The surface covered by this antibody Fv lies on a DUF7662 domain-containing protein from Alphaproteobacteria. It consists of a helix bearing glutamates and arginines, the glycine-alanine-leucine loop that follows, and the protein's nearby N-terminus.

Target sequence: MGKYDPLAAFLRRRATDDIELTFTEIERRLGALLPKAAQADGWWSGDGVQVRAWSAVGFSAEVTGPERVRFTRRPVGD

Starting antibody: VH: EVQLVESGGGLVQPGGSLRLSCAASGFTFSDTAMHWVRQAPGKGLEWVAGIDVDSGNTYYADSVKGRFTISADTSKNTAYLQMNSLRAEDTAVYYCARQPLGEGPFMDYWGQGTLVTVSS VL: DIQMTQSPSSLSASVGDRVTITCRASQDIEDLLAWYQQKPGKAPKLLISWADSLESGVPSRFSGSGSGTDFTLTISSLQPEDFATYYCQQNFPFQRTFGQGTKVEIK

Backbone model:
Amino acid sequence: MGKYDPLAAFLRRRATDDIELTFTEIERRLGALLPKAAQADGWWSGDGVQVRAWSAVGFSAEVTGPERVRFTRRPVGD
Amino acid sequence: EVQLVESGGGLVQPGGSLRLSCAASGFTFSDTAMHWVRQAPGKGLEWVAGIDVDSGNTYYADSVKGRFTISADTSKNTAYLQMNSLRAEDTAVYYCARQPLGEGPFMDYWGQGTLVTVSS
Amino acid sequence: DIQMTQSPSSLSASVGDRVTITCRASQDIEDLLAWYQQKPGKAPKLLISWADSLESGVPSRFSGSGSGTDFTLTISSLQPEDFATYYCQQNFPFQRTFGQGTKVEIK
């Protein structure tokens, strides 16, 4: 059970293909602060445990502004 | 078996200090946040402080900020609450509780509590 | 700070009764709400997380509902072991607050 599983579970339940979340919104679901490394755009798209968590439920992430991230569901069959 | 055992409570005069301990076993301590929650005699529950064991990030209720310090020692699987400048209104049973990170922000297991009495 | 107001503060009921306890948050807390049961001289026990998710080992007569600001704990058929005080709690990462509690007593 990983620290980022609550975020992945939240994303899996989304009916839409994308959602934008602030760091605060993410932290509320985790019950913990994001690490300082999350301030770097690369943290959201690399191969870390956090990226594997939301990738496993079909999402990728893109930083869209200060402390703001868009999660997008990958297209099926492309 | 999950266990949380609090200790260190007792009688102390106003302005005094105490250090509470919460010895944990039966789970991976570094995968959790640990919390202290207190209950004054005949009253409700009041969250006091929390610590993310892995990162060391700490959180405090406004009523104790600046007077209490939460800490954790992963080598001993133990969380601590250092209480300074104690006041009569700090009199309570102090519970420790765990929050398993990866299951959300909820405190799913609580210790038996230790009584702190602040009295002249 | 987010204030949590429980209603009622106490109630008397008979075994078999349906019991409803409410909790109101002073601002929108989504589904970040827990319910605890506490018996005299014992530590609180987590019953419900995420407003409506029953914790493992909790009897199915317990249920939770609500989101946003208004939340309800229901016991569908009260049993002798359910006489206790019940607390709601909001889970904002930097501040956690409990309601004042609801004492459920046998009539």

Residues are numbered sequentially along each chain, with H: marking the heavy chain, L: the light chain, and no prefix the target. All structures and binding effects here were computed, and none was measured in an experiment.

At the start, the light chain covered the helix. L:Glu30 and L:Asp31 formed salt bridges with Arg29, which also touched L:Trp50, while L:Leu32, L:Phe92 and L:Pro93 gathered around Arg28. On the loop, H:Asn57, H:Tyr59 and L:Phe94 met Leu33, and H:Gln99 hydrogen-bonded to the backbone of Gly31. At the N-terminus, H:Glu103 rested against Met1 and H:Asp52 paired with Lys3. Each trial mutated the best design so far, called the parent sequence.

The first trial put serine in place of H:Asn57 and aspartate in place of H:Glu103, and it ranked lower. The aspartate still reached Met1, but the serine had no lasting contact with Leu33. That loss was a plausible cause, although the mutations were not tested separately.

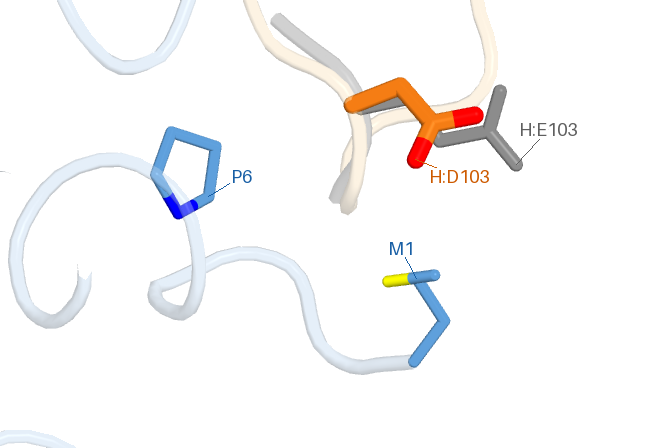
Aspartate in place of H:Glu103 near Met1 and Pro6, with the old side chain gray, the new one orange and target residues blue. Dashes in these pictures mark polar contacts in a single prediction; the discussion ignores those that don't recur across predictions.

Aspartate in place of L:Phe92, the second trial, was predicted to boost binding. The phenylalanine, in CDR-L3, had lain against Thr24 and Arg28, whereas the aspartate formed a salt bridge with Arg28. A negative charge apparently suited this arginine better than an aromatic ring did, and the variant became the parent sequence.

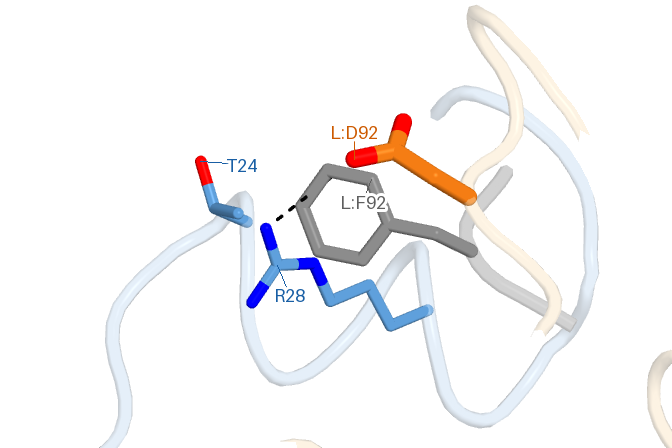
Aspartate in place of L:Phe92, with Thr24 and Arg28.

Trial three combined isoleucine in place of H:Leu101 with tyrosine in place of L:Pro93, and the ranking hardly moved. The isoleucine settled against Lys3, which the leucine had only grazed, but the salt bridge from H:Asp52 to Lys3 disappeared. The tyrosine kept proline's contact with Arg28 and exchanged Glu27 for Leu33. Gains and losses may have cancelled, and neither mutation was kept.

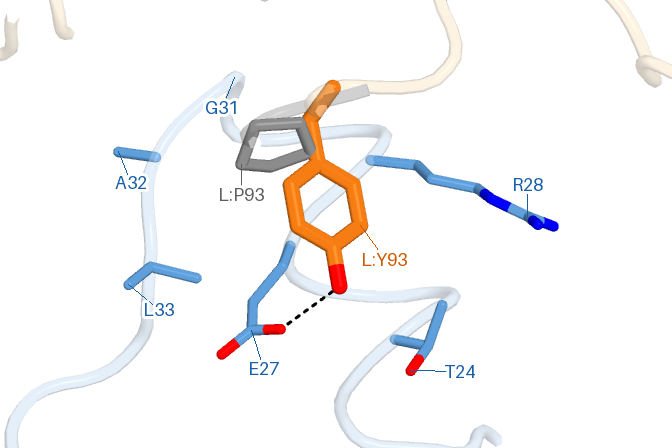
Tyrosine in place of L:Pro93, with target residues including Glu27, Arg28 and Leu33.

With glutamine in place of L:Glu30, trial four left predicted binding about the same. This CDR-L1 glutamate had paired with Arg29 while sitting close to the like charge of Glu25. Glutamine hydrogen-bonded to Arg29 instead, so relief from repulsion probably offset the lost salt bridge. The glutamate stayed.

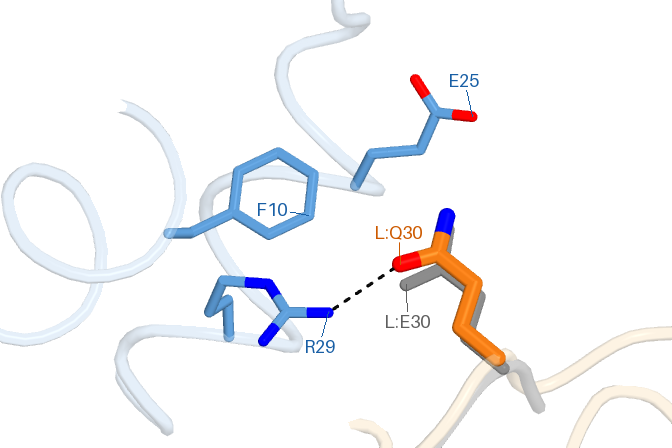
Glutamine in place of L:Glu30, with Phe10, Glu25 and Arg29.

The fifth trial introduced asparagine in place of H:Glu103 and tyrosine in place of H:Pro105, and was far inferior by the score. In the parent sequence, these CDR-H3 residues had respectively touched Met1 and skimmed the stretch from Arg28 to Gly31. The variant could not be placed reliably on the target, leaving its contacts unknown, and it was dropped. One possibility was that tyrosine was too bulky for the end of the helix.

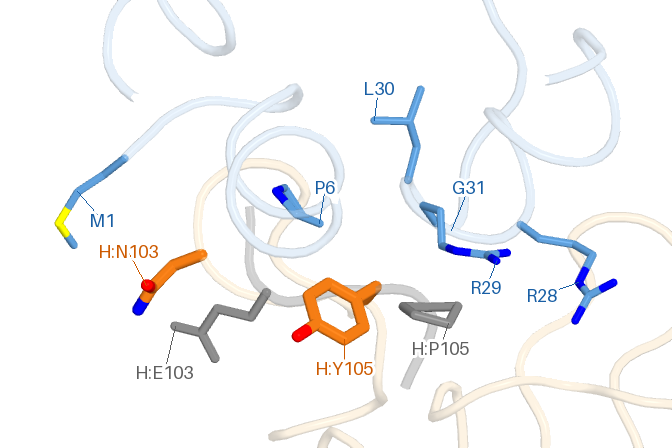
Tyrosine in place of H:Pro105 and asparagine in place of H:Glu103, with Met1, Pro6 and Arg28 through Gly31.

Valine in place of H:Pro105 and leucine in place of L:Pro93, paired in trial six, were predicted to impair binding severely. Valine pressed against Leu30 and Gly31, but the leucine lost Glu27 and scarcely reached Arg28, and L:Leu32 parted from Arg29. Because proline restricts the backbone, replacing both may have altered the loops' shapes. Neither mutation was retained.

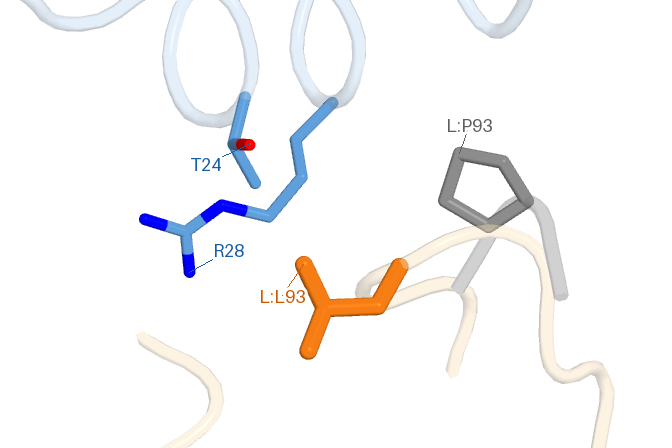
Leucine in place of L:Pro93 near Thr24 and Arg28, with the old binder overlaid on the new pose.

Trial seven, serine in place of H:Tyr59, gave what was expected to be a weaker binder. The CDR-H2 tyrosine had leaned on Leu33, and serine found no stable partner. H:Gln99 gained a hydrogen bond to the Leu30 backbone, but this seemingly could not repay the lost cover over a hydrophobic side chain. The tyrosine remained.

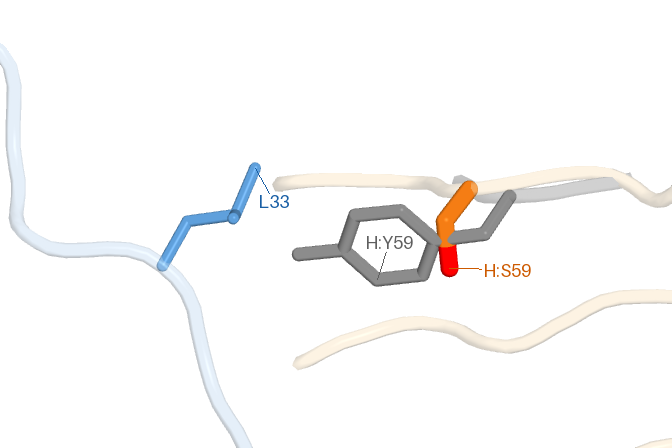
Serine in place of H:Tyr59, with Leu33.

In trial eight, isoleucine in place of H:Gln99 was predicted to diminish binding. Glutamine had both touched Gly31 and hydrogen-bonded to its backbone, while isoleucine, whose side chain cannot form such a bond, made no persistent contact. H:Leu101 gained packing with Gly31 and Ala32, and H:Pro105 with Arg29, which suggested that the glutamine's specific grip was worth more than extra packing nearby. The parent sequence stood.

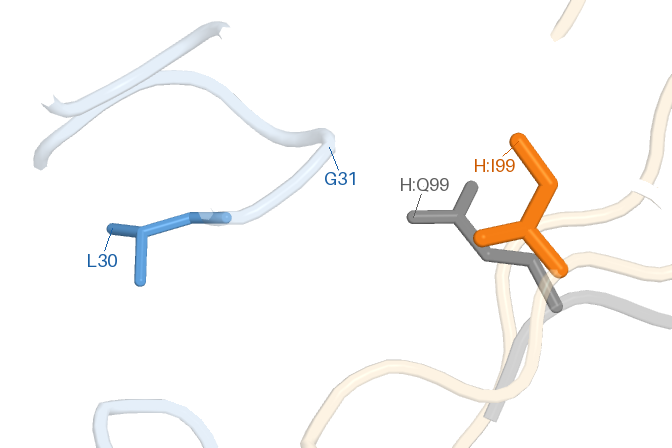
Isoleucine in place of H:Gln99, with Leu30 and Gly31.

The ninth trial used methionine in place of H:Tyr59 and phenylalanine in place of L:Leu32, and ranked far lower. The original residues had contacted Leu33 and the Arg28-Arg29 pair, respectively. No trustworthy arrangement of the new complex emerged, so contacts could not explain the drop or assign it to either mutation. Both were discarded.

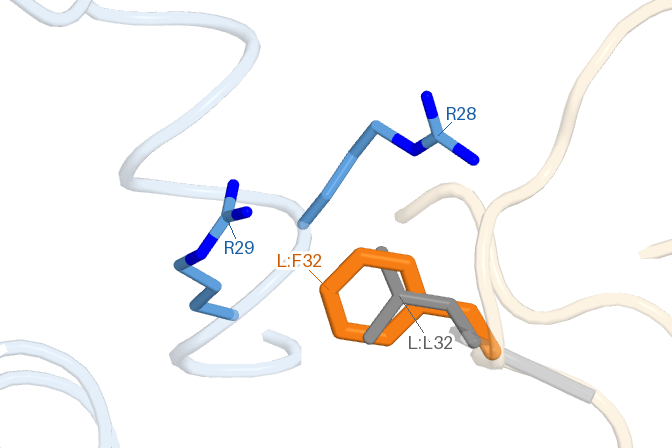
Phenylalanine in place of L:Leu32, with Arg28 and Arg29.

Trial ten, with glutamine in place of H:Glu103 and isoleucine in place of L:Pro93, was superior by the score. Glutamine touched Met1 as glutamate had. Where proline had met Glu27 and Arg28, isoleucine spanned Glu27, Gly31, Ala32 and Leu33, and its branched hydrocarbon plausibly suited that largely nonpolar loop. Although H:Asp52 lost its salt bridge with Lys3 and L:Leu32 its contact with Arg29, both mutations entered the parent sequence.

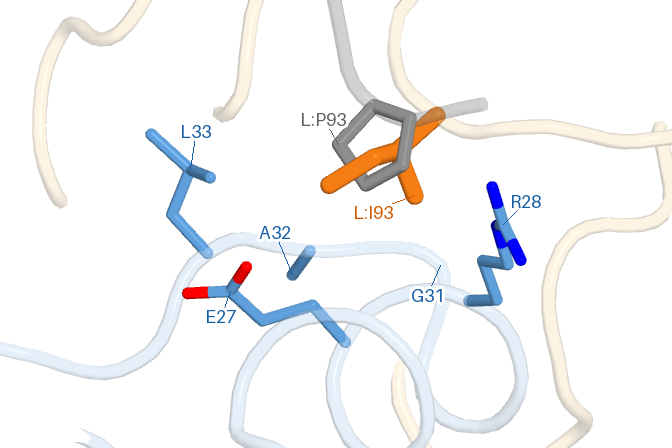
Isoleucine in place of L:Pro93, with Glu27, Arg28, Gly31, Ala32 and Leu33.

Trial eleven tested tyrosine in place of H:Pro105 alone, and it was predicted to diminish binding sharply. Proline's light touch along Arg28 to Gly31 gave way to a complex with no dependable geometry. This time the tyrosine was sufficient for the damage, perhaps through crowding or the loss of proline's backbone constraint, and it was not kept.

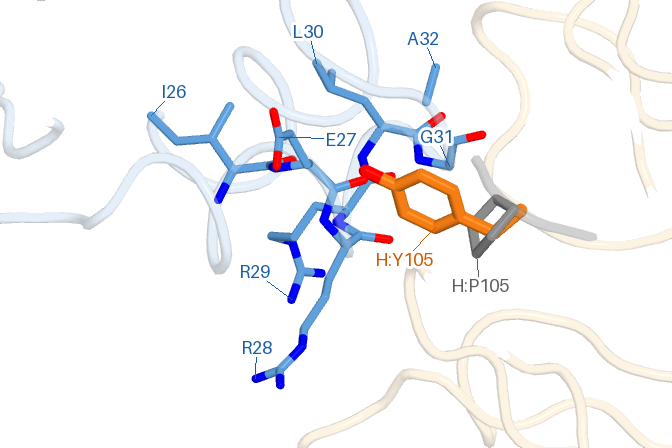
Tyrosine in place of H:Pro105 near Ile26 through Ala32, with the variant overlaid on the earlier design's pose.

Glutamate in place of H:Gln103, a reversal made in trial twelve, ranked about level with the parent sequence. Either side chain lay against Met1, so charge seemed to matter little here. That pointed to L:Ile93 as the main source of the gain in trial ten. The glutamine was left in place.

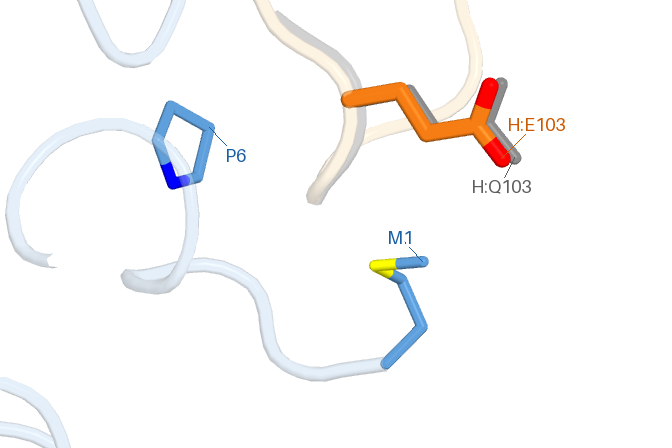
Glutamate in place of H:Gln103, with Met1 and Pro6.

Trial thirteen brought arginine in place of H:Tyr59 and isoleucine in place of L:Leu32, with little change in predicted binding. Arginine only brushed Gly31 and Leu33, giving up tyrosine's firmer contact. However, the isoleucine reached Arg29 as well as Arg28, and H:Asp52 gained contact with Ala32 and a hydrogen bond to the Leu33 backbone. These additions may have compensated, but the pair was not carried forward.

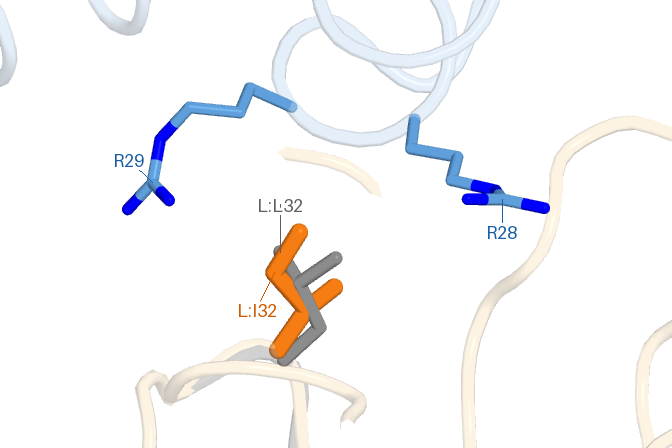
Isoleucine in place of L:Leu32, with Arg28 and Arg29.

Valine in place of H:Ala33 and aspartate in place of H:Asn57, the fourteenth trial, were predicted to improve binding. In CDR-H1, valine just reached Gly31, where alanine had made no consistent contact. Aspartate lay against Leu33 much as the similarly sized asparagine had. These small differences did not clearly explain the gain or show which mutation produced it. Both joined the parent sequence.

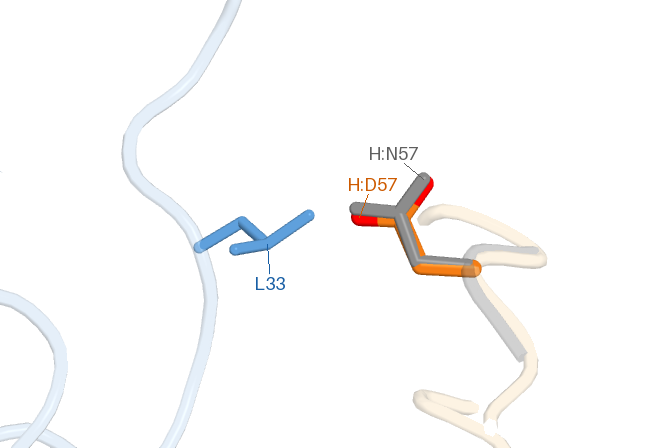
Aspartate in place of H:Asn57, with Leu33.

The fifteenth trial set glutamine in place of L:Asp92 and proline in place of L:Ile93, and was inferior by the score. Glutamine still touched Arg28 but could not form the salt bridge, and proline held none of isoleucine's contacts with Glu27 and the loop. Either loss could have contributed, in keeping with trials two and ten, and the parent sequence was unchanged.

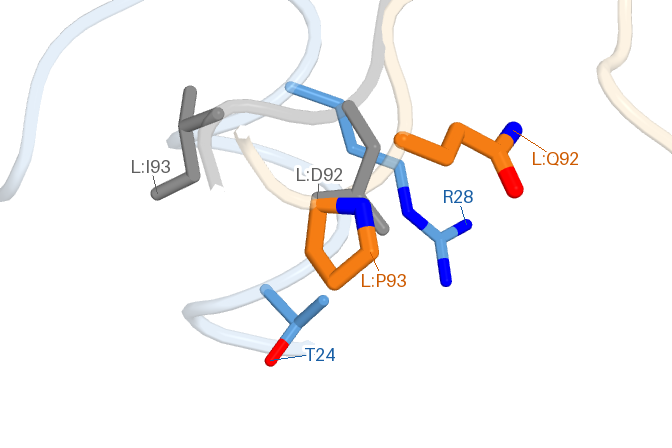
Proline in place of L:Ile93 and glutamine in place of L:Asp92 near Thr24 and Arg28, with the old binder overlaid on the new pose.

With glycine in place of H:Val33 and leucine in place of H:Pro105, the design in trial sixteen was expected to be a much weaker binder. Valine and proline had both lightly touched the region around Gly31, but the variant's placement was too uncertain to reveal new contacts. Glycine's share was unknown, though the result matched every other replacement of H:Pro105. Neither mutation was adopted.

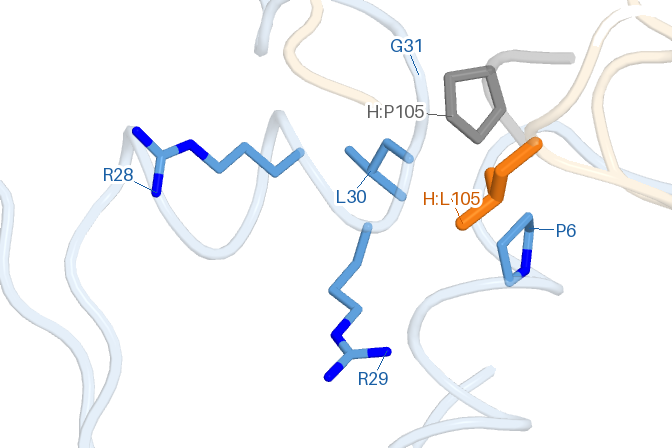
Leucine in place of H:Pro105, with Pro6 and Arg28 through Gly31.

The best design overall came from trial fourteen and ranked far higher than the start. It carried H:Val33, H:Asp57, H:Gln103, L:Asp92 and L:Ile93, and its interface was predicted with confidence.

Final antibody: VH: EVQLVESGGGLVQPGGSLRLSCAASGFTFSDTVMHWVRQAPGKGLEWVAGIDVDSGDTYYADSVKGRFTISADTSKNTAYLQMNSLRAEDTAVYYCARQPLGQGPFMDYWGQGTLVTVSS VL: DIQMTQSPSSLSASVGDRVTITCRASQDIEDLLAWYQQKPGKAPKLLISWADSLESGVPSRFSGSGSGTDFTLTISSLQPEDFATYYCQQNDIFQRTFGQGTKVEIK

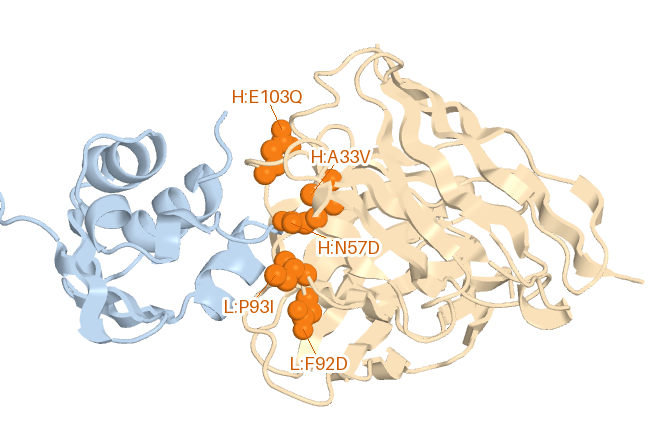
The final complex, with the target pale blue, the binder pale orange and side chains that differ from the start as orange spheres.

Taken together, the predictions favored a binder that met the helix's arginines with acids and the following loop with hydrophobic side chains. On the helix, that meant L:Asp92 for Arg28, and L:Asp31 with L:Glu30 for Arg29, though glutamine served about equally in place of L:Glu30. On the loop, it meant L:Ile93 along Gly31 to Leu33, the rings of H:Tyr59 and L:Phe94 against Leu33, and the amide of H:Gln99 bonded to the Gly31 backbone. H:Val33 and H:Asp57 were favored as a pair, while Met1 accepted either glutamine or glutamate as its neighbor.

The predictions argued against shrinking H:Tyr59 to serine, trading H:Gln99 for a nonpolar side chain, or combining H:Met59 with L:Phe32. Above all, they favored keeping H:Pro105: it made only glancing contact, yet every design that replaced it, alone or with another mutation, ranked far lower.